User: The target is the bacterial transcriptional regulator MntR: MFESGEMYLETILILKKRNSLVRSIDIATELNFSKPSVSRAVGILKDDGYITVDASGAIELTDTGKEVAKYVYEKHKTLTQFFIEIAKVSPETAEEDACRIEHVISDETFQSLKRILEEKKI
The starting antibody Fv is: VH: QVQLQESGPGLVKPSETLSVTCTVSGGSSSFISKSWGWIRQPPGKGLEWIGSIDGTGSTSYNPSLKSRVTISVDTSKNQFSLKLSSVTAADTAVYYCARVIVLNHDLDGGPDPGWFYHWGQGTLVTVSS VL: DIQMTQSPSTLSASVGDSVTITCRASQSVGDDLAWYQQKPGKAPKLLIYKADLLNSGVPSRFSGSGSGTEFTLTISSLQPDDFATYYCQQYYSQPVTFGQGTKLEIK

Co-folded model of the target and the binder:
Amino acid sequence: MFESGEMYLETILILKKRNSLVRSIDIATELNFSKPSVSRAVGILKDDGYITVDASGAIELTDTGKEVAKYVYEKHKTLTQFFIEIAKVSPETAEEDACRIEHVISDETFQSLKRILEEKKI
Amino acid sequence: QVQLQESGPGLVKPSETLSVTCTVSGGSSSFISKSWGWIRQPPGKGLEWIGSIDGTGSTSYNPSLKSRVTISVDTSKNQFSLKLSSVTAADTAVYYCARVIVLNHDLDGGPDPGWFYHWGQGTLVTVSS
Amino acid sequence: DIQMTQSPSTLSASVGDSVTITCRASQSVGDDLAWYQQKPGKAPKLLIYKADLLNSGVPSRFSGSGSGTEFTLTISSLQPDDFATYYCQQYYSQPVTFGQGTKLEIK
Repeated sequence: MFESGEMYLETILILKKRNSLVRSIDIATELNFSKPSVSRAVGILKDDGYITVDASGAIELTDTGKEVAKYVYEKHKTLTQFFIEIAKVSPETAEEDACRIEHVISDETFQSLKRILEEKKI
Repeated sequence: QVQLQESGPGLVKPSETLSVTCTVSGGSSSFISKSWGWIRQPPGKGLEWIGSIDGTGSTSYNPSLKSRVTISVDTSKNQFSLKLSSVTAADTAVYYCARVIVLNHDLDGGPDPGWFYHWGQGTLVTVSS
Repeated sequence: DIQMTQSPSTLSASVGDSVTITCRASQSVGDDLAWYQQKPGKAPKLLIYKADLLNSGVPSRFSGSGSGTEFTLTISSLQPDDFATYYCQQYYSQPVTFGQGTKLEIK
């Protein structure tokens, strides 16, 4: 999965919870991206089996796409929390850093950070 | 630098609906990933949480106000709004909007509780005939 | 609902003093507690979250401590800017609730 693909899937997951109907224009508006760029990304995600797009342009996550989106969302929230509680970083900086790091962090590193966060809560 | 600004009419008649809008500016990260709240303070009194909304549109309301409160979000304008119906003089207060920081987050639940990181300046709404 | 009770309601002190404000929860809130400062005609300002973590830009003379049901805010070496009303807030469970406030006045 390419890094920008994860951002699209996460955005679709969040938009679907807010609205029952999501199209490429809704993604473009949310991310402040050009319509051609969003259209290309949506095409790739569809071809790779992460989303479906019906005849009206309505987007749905496949089971595989939903699993990826949920995991990216979990990484976003867990990294943000780790940076605030453990690293003592301001909420603004923590959110920005989490948004960038969630797409590039290895699973091993993420799971280790998650364990540290869970142990500190106890 | 994130800034929050409340706007709305300063005077509302009894039994009508109080409406306040918060406009968010200056942030660099996505509005959709954040949580927002409304708090009020009657003149000379303490603070009362009214309700919160998250990026999914899910709301959580103070049970004391739940039957009268609606919070909504307009992500295209970076705004969220409060409506309080059937107001009385007891609803006279300064109304604050704020960014809520939530650490325990679950996609399947409503907004979890959190603290109020950035506050708007507040707007006084007086309920009077 | 978790009730938050602050003491004292009013506190008089002089510049240079150290003061302590107490917040008690009606049931355990862990460390899910915040402190706010409010000056007349102004919005509250976050001072402390997670009971003892200082918000960015808040002077180090402010400190928080406690867990469970009893919490304190300590202000060492009071400055003129510190005379305000202080509120605690739990965020352990909905509805989030505030203490009734402590007014810190200049002696």
Where does it sit?

Reply: On a mostly helical surface that includes MntR I14, K17, R18, E30, Y73, I84, E85 and P91. The heavy chain (HC) supplies most contacts and the light chain (LC) the rest, with numbering sequential along each chain. All structures and effects here come from computation, not experiment. Each round is compared with the parent, the best design so far.

User: What does Y to F at HC position 117 do?

Reply: This CDR-H3 tyrosine rests against MntR P91. The mutation is predicted to weaken binding. No reliable pose emerges for the variant, so its contacts are unknown, but since only the hydroxyl is removed, that group may matter.

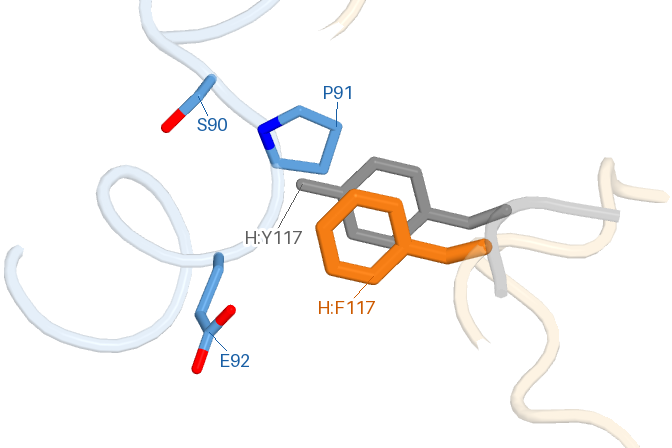
HC Y to F at position 117 near MntR S90, P91 and E92, with the old side chain gray, the new one orange and target residues blue. These views use one predicted model apiece and draw its polar contacts as dashes; a bond that most other predictions lack is treated as absent in the text.

User: And Y to R at LC position 49?

Reply: The framework tyrosine lies against MntR I84. The variant ranks about level with the parent, which stays. Arginine only grazes MntR I84, K88 and V89. Hydrogen bonds form from the HC L103 backbone to MntR Q81 and from HC Y117 to MntR E92, while HC H105 loses its bond to MntR Y73. These changes may offset one another.

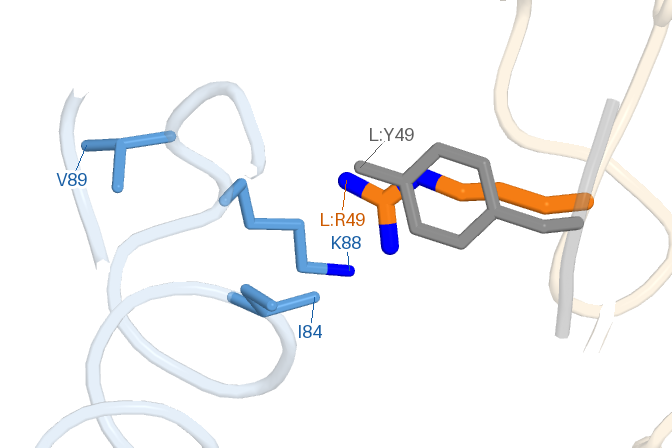
LC Y to R at position 49, with MntR I84, K88 and V89.

User: What about Y to D at HC position 117?

Reply: This replaces the ring touching MntR P91 with a short acid. The design ranks lower, and its placement is too uncertain to read contacts from. Losing the tyrosine is the likely cost, and a negative charge near MntR E92 could add to it.

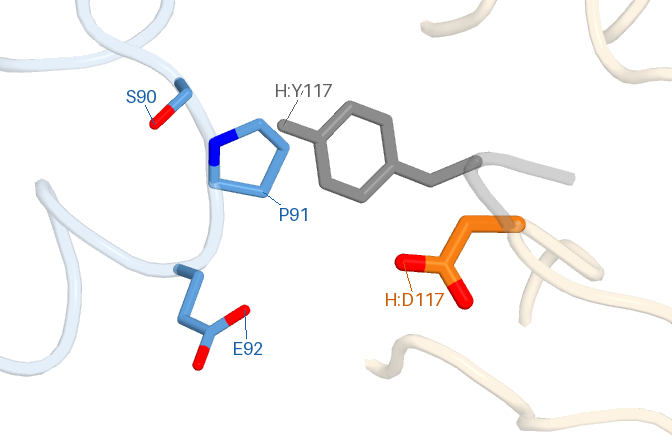
HC Y to D at position 117, with MntR S90, P91 and E92.

User: How does L to F at LC position 53 fare?

Reply: The CDR-L2 leucine leans on MntR K88. Predicted binding is essentially unchanged, so leucine stays. Phenylalanine meets the same lysine, suggesting that either nonpolar group can cover its hydrocarbon stem.

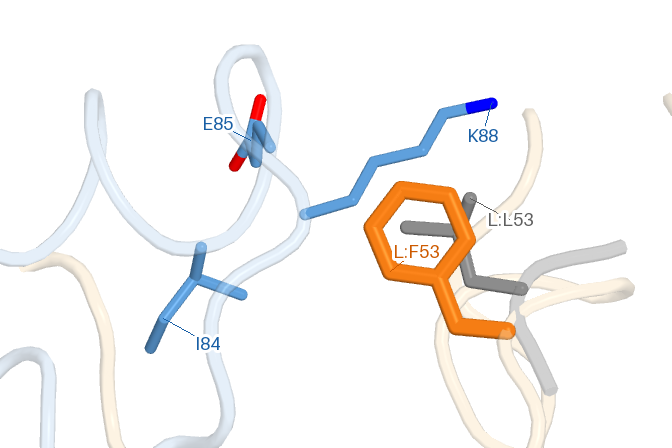
LC L to F at position 53, with MntR I84, E85 and K88.

User: What happens with T to P at HC position 56?

Reply: In CDR-H2, threonine contacts MntR K17. The modelled interface holds steady, and the parent stands. Proline keeps that contact, so the threonine hydroxyl seems dispensable.

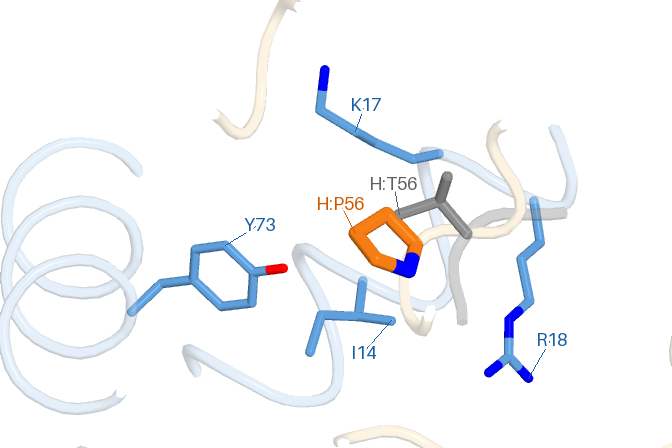
HC T to P at position 56, with MntR I14, K17, R18 and Y73.

User: And H to L at HC position 105?

Reply: This CDR-H3 histidine hydrogen-bonds to MntR Y73 and nestles against both Y73 and K77. The mutation leaves the ranking much the same and is not kept. Leucine touches both residues without the hydrogen bond, so filling the space may count for more than polarity.

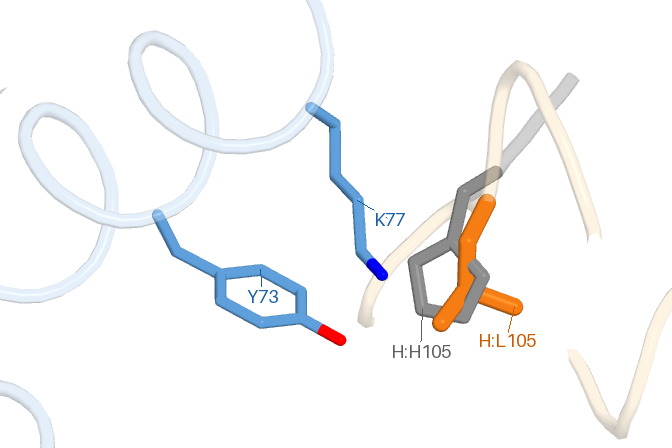
HC H to L at position 105, with MntR Y73 and K77.

User: What does S to R at HC position 28 change?

Reply: The CDR-H1 serine hydrogen-bonds to MntR E96. The variant is a comparable predicted binder, so serine remains. Arginine lies against that glutamate without forming a salt bridge, apparently trading one modest contact for another.

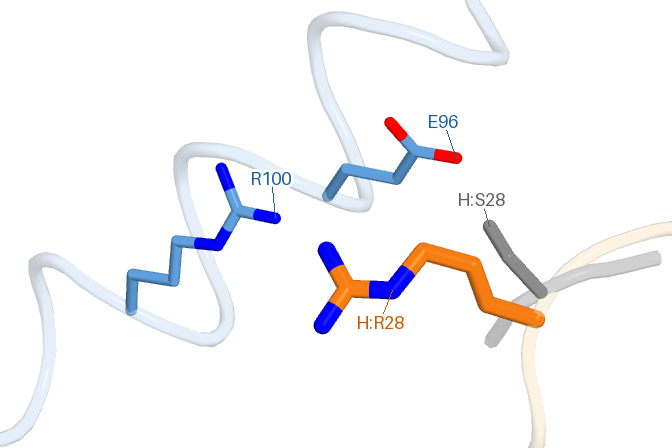
HC S to R at position 28, with MntR E96 and R100.

User: How about I to V at HC position 101?

Reply: The CDR-H3 isoleucine sits against MntR P91. The ranking hardly moves, and the parent is retained. Valine still reaches the proline, so the extra carbon seems unnecessary. A backbone hydrogen bond also appears between HC T56 and MntR R18, with no evident benefit.

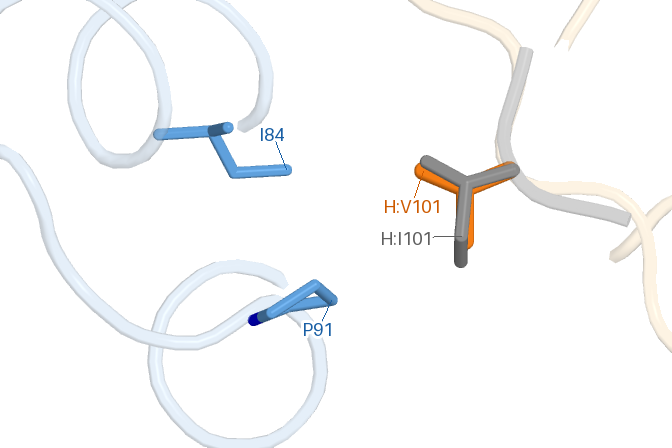
HC I to V at position 101, with MntR I84 and P91.

User: What comes of Y to R at HC position 117?

Reply: A flexible, positive side chain replaces the ring on MntR P91. The modelled interface deteriorates, and no trustworthy pose is found. Arginine might seem suited to nearby MntR E92, but with F, D and R all ranking lower, the position probably needs tyrosine's ring and hydroxyl together.

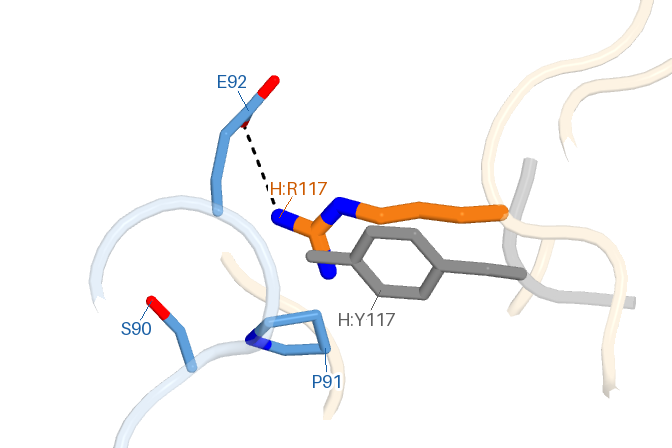
HC Y to R at position 117, with MntR S90, P91 and E92.

User: And F to W at HC position 31?

Reply: This CDR-H1 phenylalanine has no consistent contact with MntR. The mutation is predicted to strengthen binding, and the variant becomes the parent. Tryptophan itself only brushes MntR E30, but HC I32 now meets MntR T11, and HC S33 touches and hydrogen-bonds to MntR H76. HC S28 loses its bond to MntR E96, and HC H105 its contact with MntR K77. The larger ring may act indirectly, by reseating its loop.

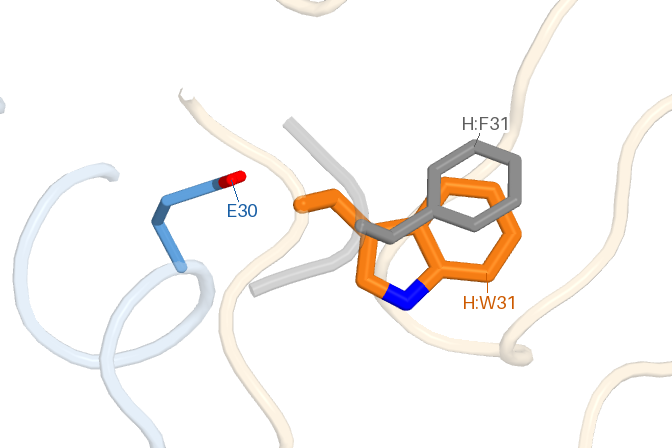
HC F to W at position 31, with MntR E30.

User: What about L to Y at HC position 103?

Reply: The CDR-H3 leucine rests on MntR Q81 and E85. The result is a poorer predicted binder and is set aside. Tyrosine contacts MntR Q81 and K121 and hydrogen-bonds to E85 and K121, but the pose shifts. HC S33 now bonds to MntR H76 through its backbone instead, HC T56 exchanges MntR I14 for Y73, HC S58 gains a bond to MntR K17, and HC G55 loses its backbone bond to MntR R18. The bulkier side chain may disturb the overall fit more than its new bonds repay.

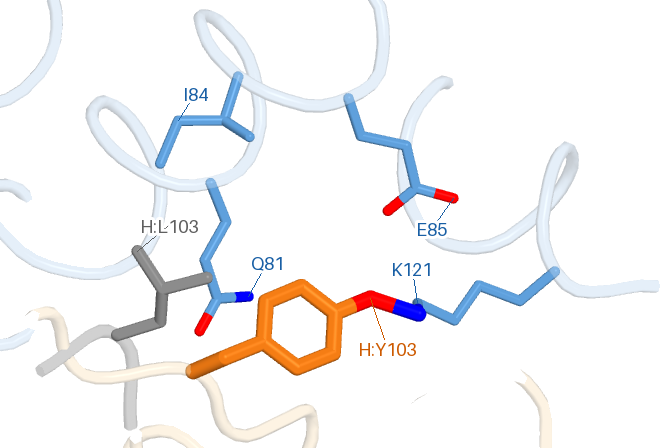
HC L to Y at position 103, with MntR Q81, I84, E85 and K121.

User: How does Y to R at HC position 117 fare in this parent?

Reply: Here the tyrosine touches both MntR P91 and E92. The variant ranks far worse, so tyrosine stays. Again the pose cannot be trusted, though the tyrosine's broader contact might explain the larger penalty.

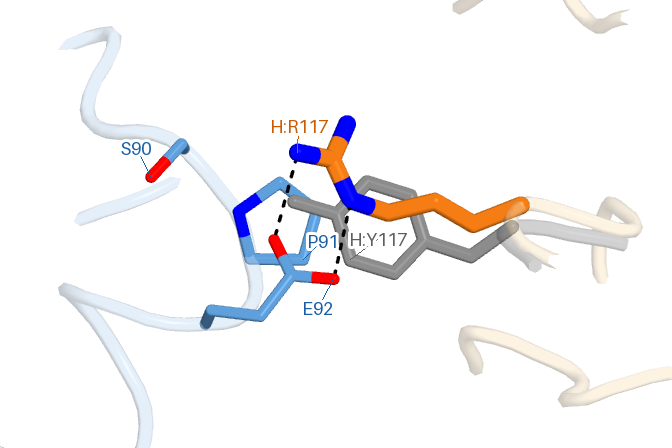
HC Y to R at position 117 in the HC W31 parent, with MntR S90, P91 and E92.

User: What does G to P at HC position 110 do?

Reply: This CDR-H3 glycine makes no lasting contact with the target. The modelled interface improves, making this the new parent. Proline makes none either, but HC H105 gains a backbone hydrogen bond to MntR Y73 and HC L107 reaches MntR I14, while HC S33 loses its bond to MntR H76. Proline restricts the backbone, so it plausibly steadies the long loop in a useful shape.

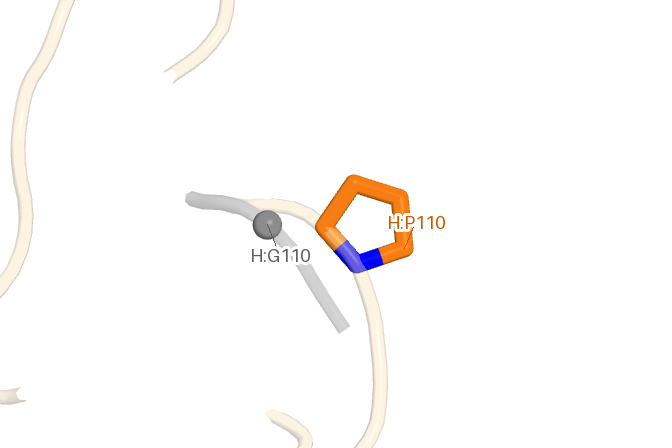
HC G to P at position 110, with no target residue close enough to draw.

User: And S to Y at HC position 33?

Reply: The CDR-H1 serine touches MntR H76. The variant ranks higher and is carried forward. Tyrosine fits against MntR E10, Y73 and H76 and hydrogen-bonds to E10 and E102. The HC V102 backbone gains a bond to MntR K77, while HC L103 loses contact with MntR I84 and HC H105 loses its backbone bond to MntR Y73. The ring likely fills space that serine leaves empty, bringing a hydroxyl within reach of the glutamates.

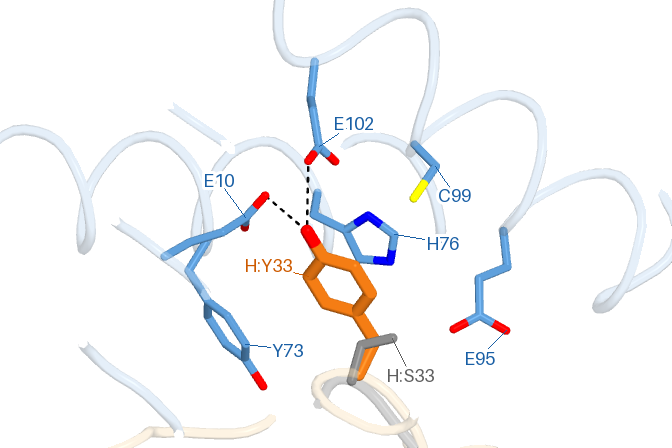
HC S to Y at position 33, with MntR E10, Y73, H76, E95, C99 and E102.

User: Which design is best overall?

Reply: The one with three HC mutations: F to W at position 31, G to P at position 110 and S to Y at position 33. It ranks far better than the start, and its interface is predicted with confidence.

Its sequence is: VH: QVQLQESGPGLVKPSETLSVTCTVSGGSSSWIYKSWGWIRQPPGKGLEWIGSIDGTGSTSYNPSLKSRVTISVDTSKNQFSLKLSSVTAADTAVYYCARVIVLNHDLDGPPDPGWFYHWGQGTLVTVSS VL: DIQMTQSPSTLSASVGDSVTITCRASQSVGDDLAWYQQKPGKAPKLLIYKADLLNSGVPSRFSGSGSGTEFTLTISSLQPDDFATYYCQQYYSQPVTFGQGTKLEIK

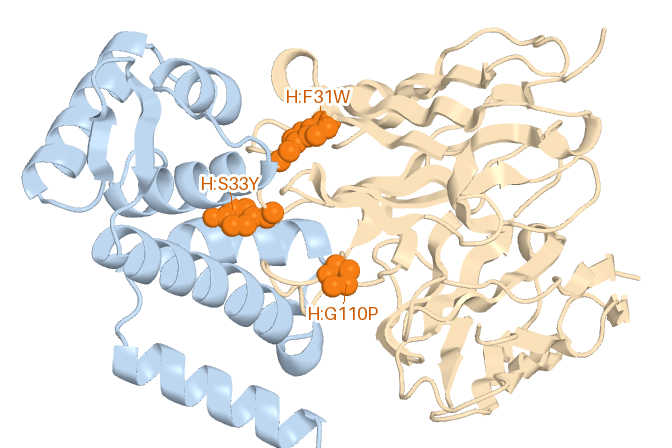
The whole final complex, with MntR pale blue, the binder pale orange and side chains that differ from the start as orange spheres.

User: What does this target want from a binder?

Reply: The predictions favor tyrosine at HC 33, reaching MntR E10, Y73, H76 and E102, and at HC 117, against MntR P91 and E92. They also favor tryptophan at HC 31 and proline at HC 110, probably for loop shape.

Nonpolar side chains carry much of the remaining modelled interface: HC I32 and L107 around MntR I14, HC I101 on MntR P91, and HC L103 along MntR Q81 and E85. Salt bridges join HC D108 to MntR K17, HC R99 to MntR E95, and LC K50 to MntR E85, though no round tests these pairs.

HC 28, 56, 101 and 105 and LC 49 and 53 each tolerate the one substitution tried, without gain. The predictions argue against F, D or R at HC 117, and against tyrosine at HC 103, where new hydrogen bonds come with a shifted pose.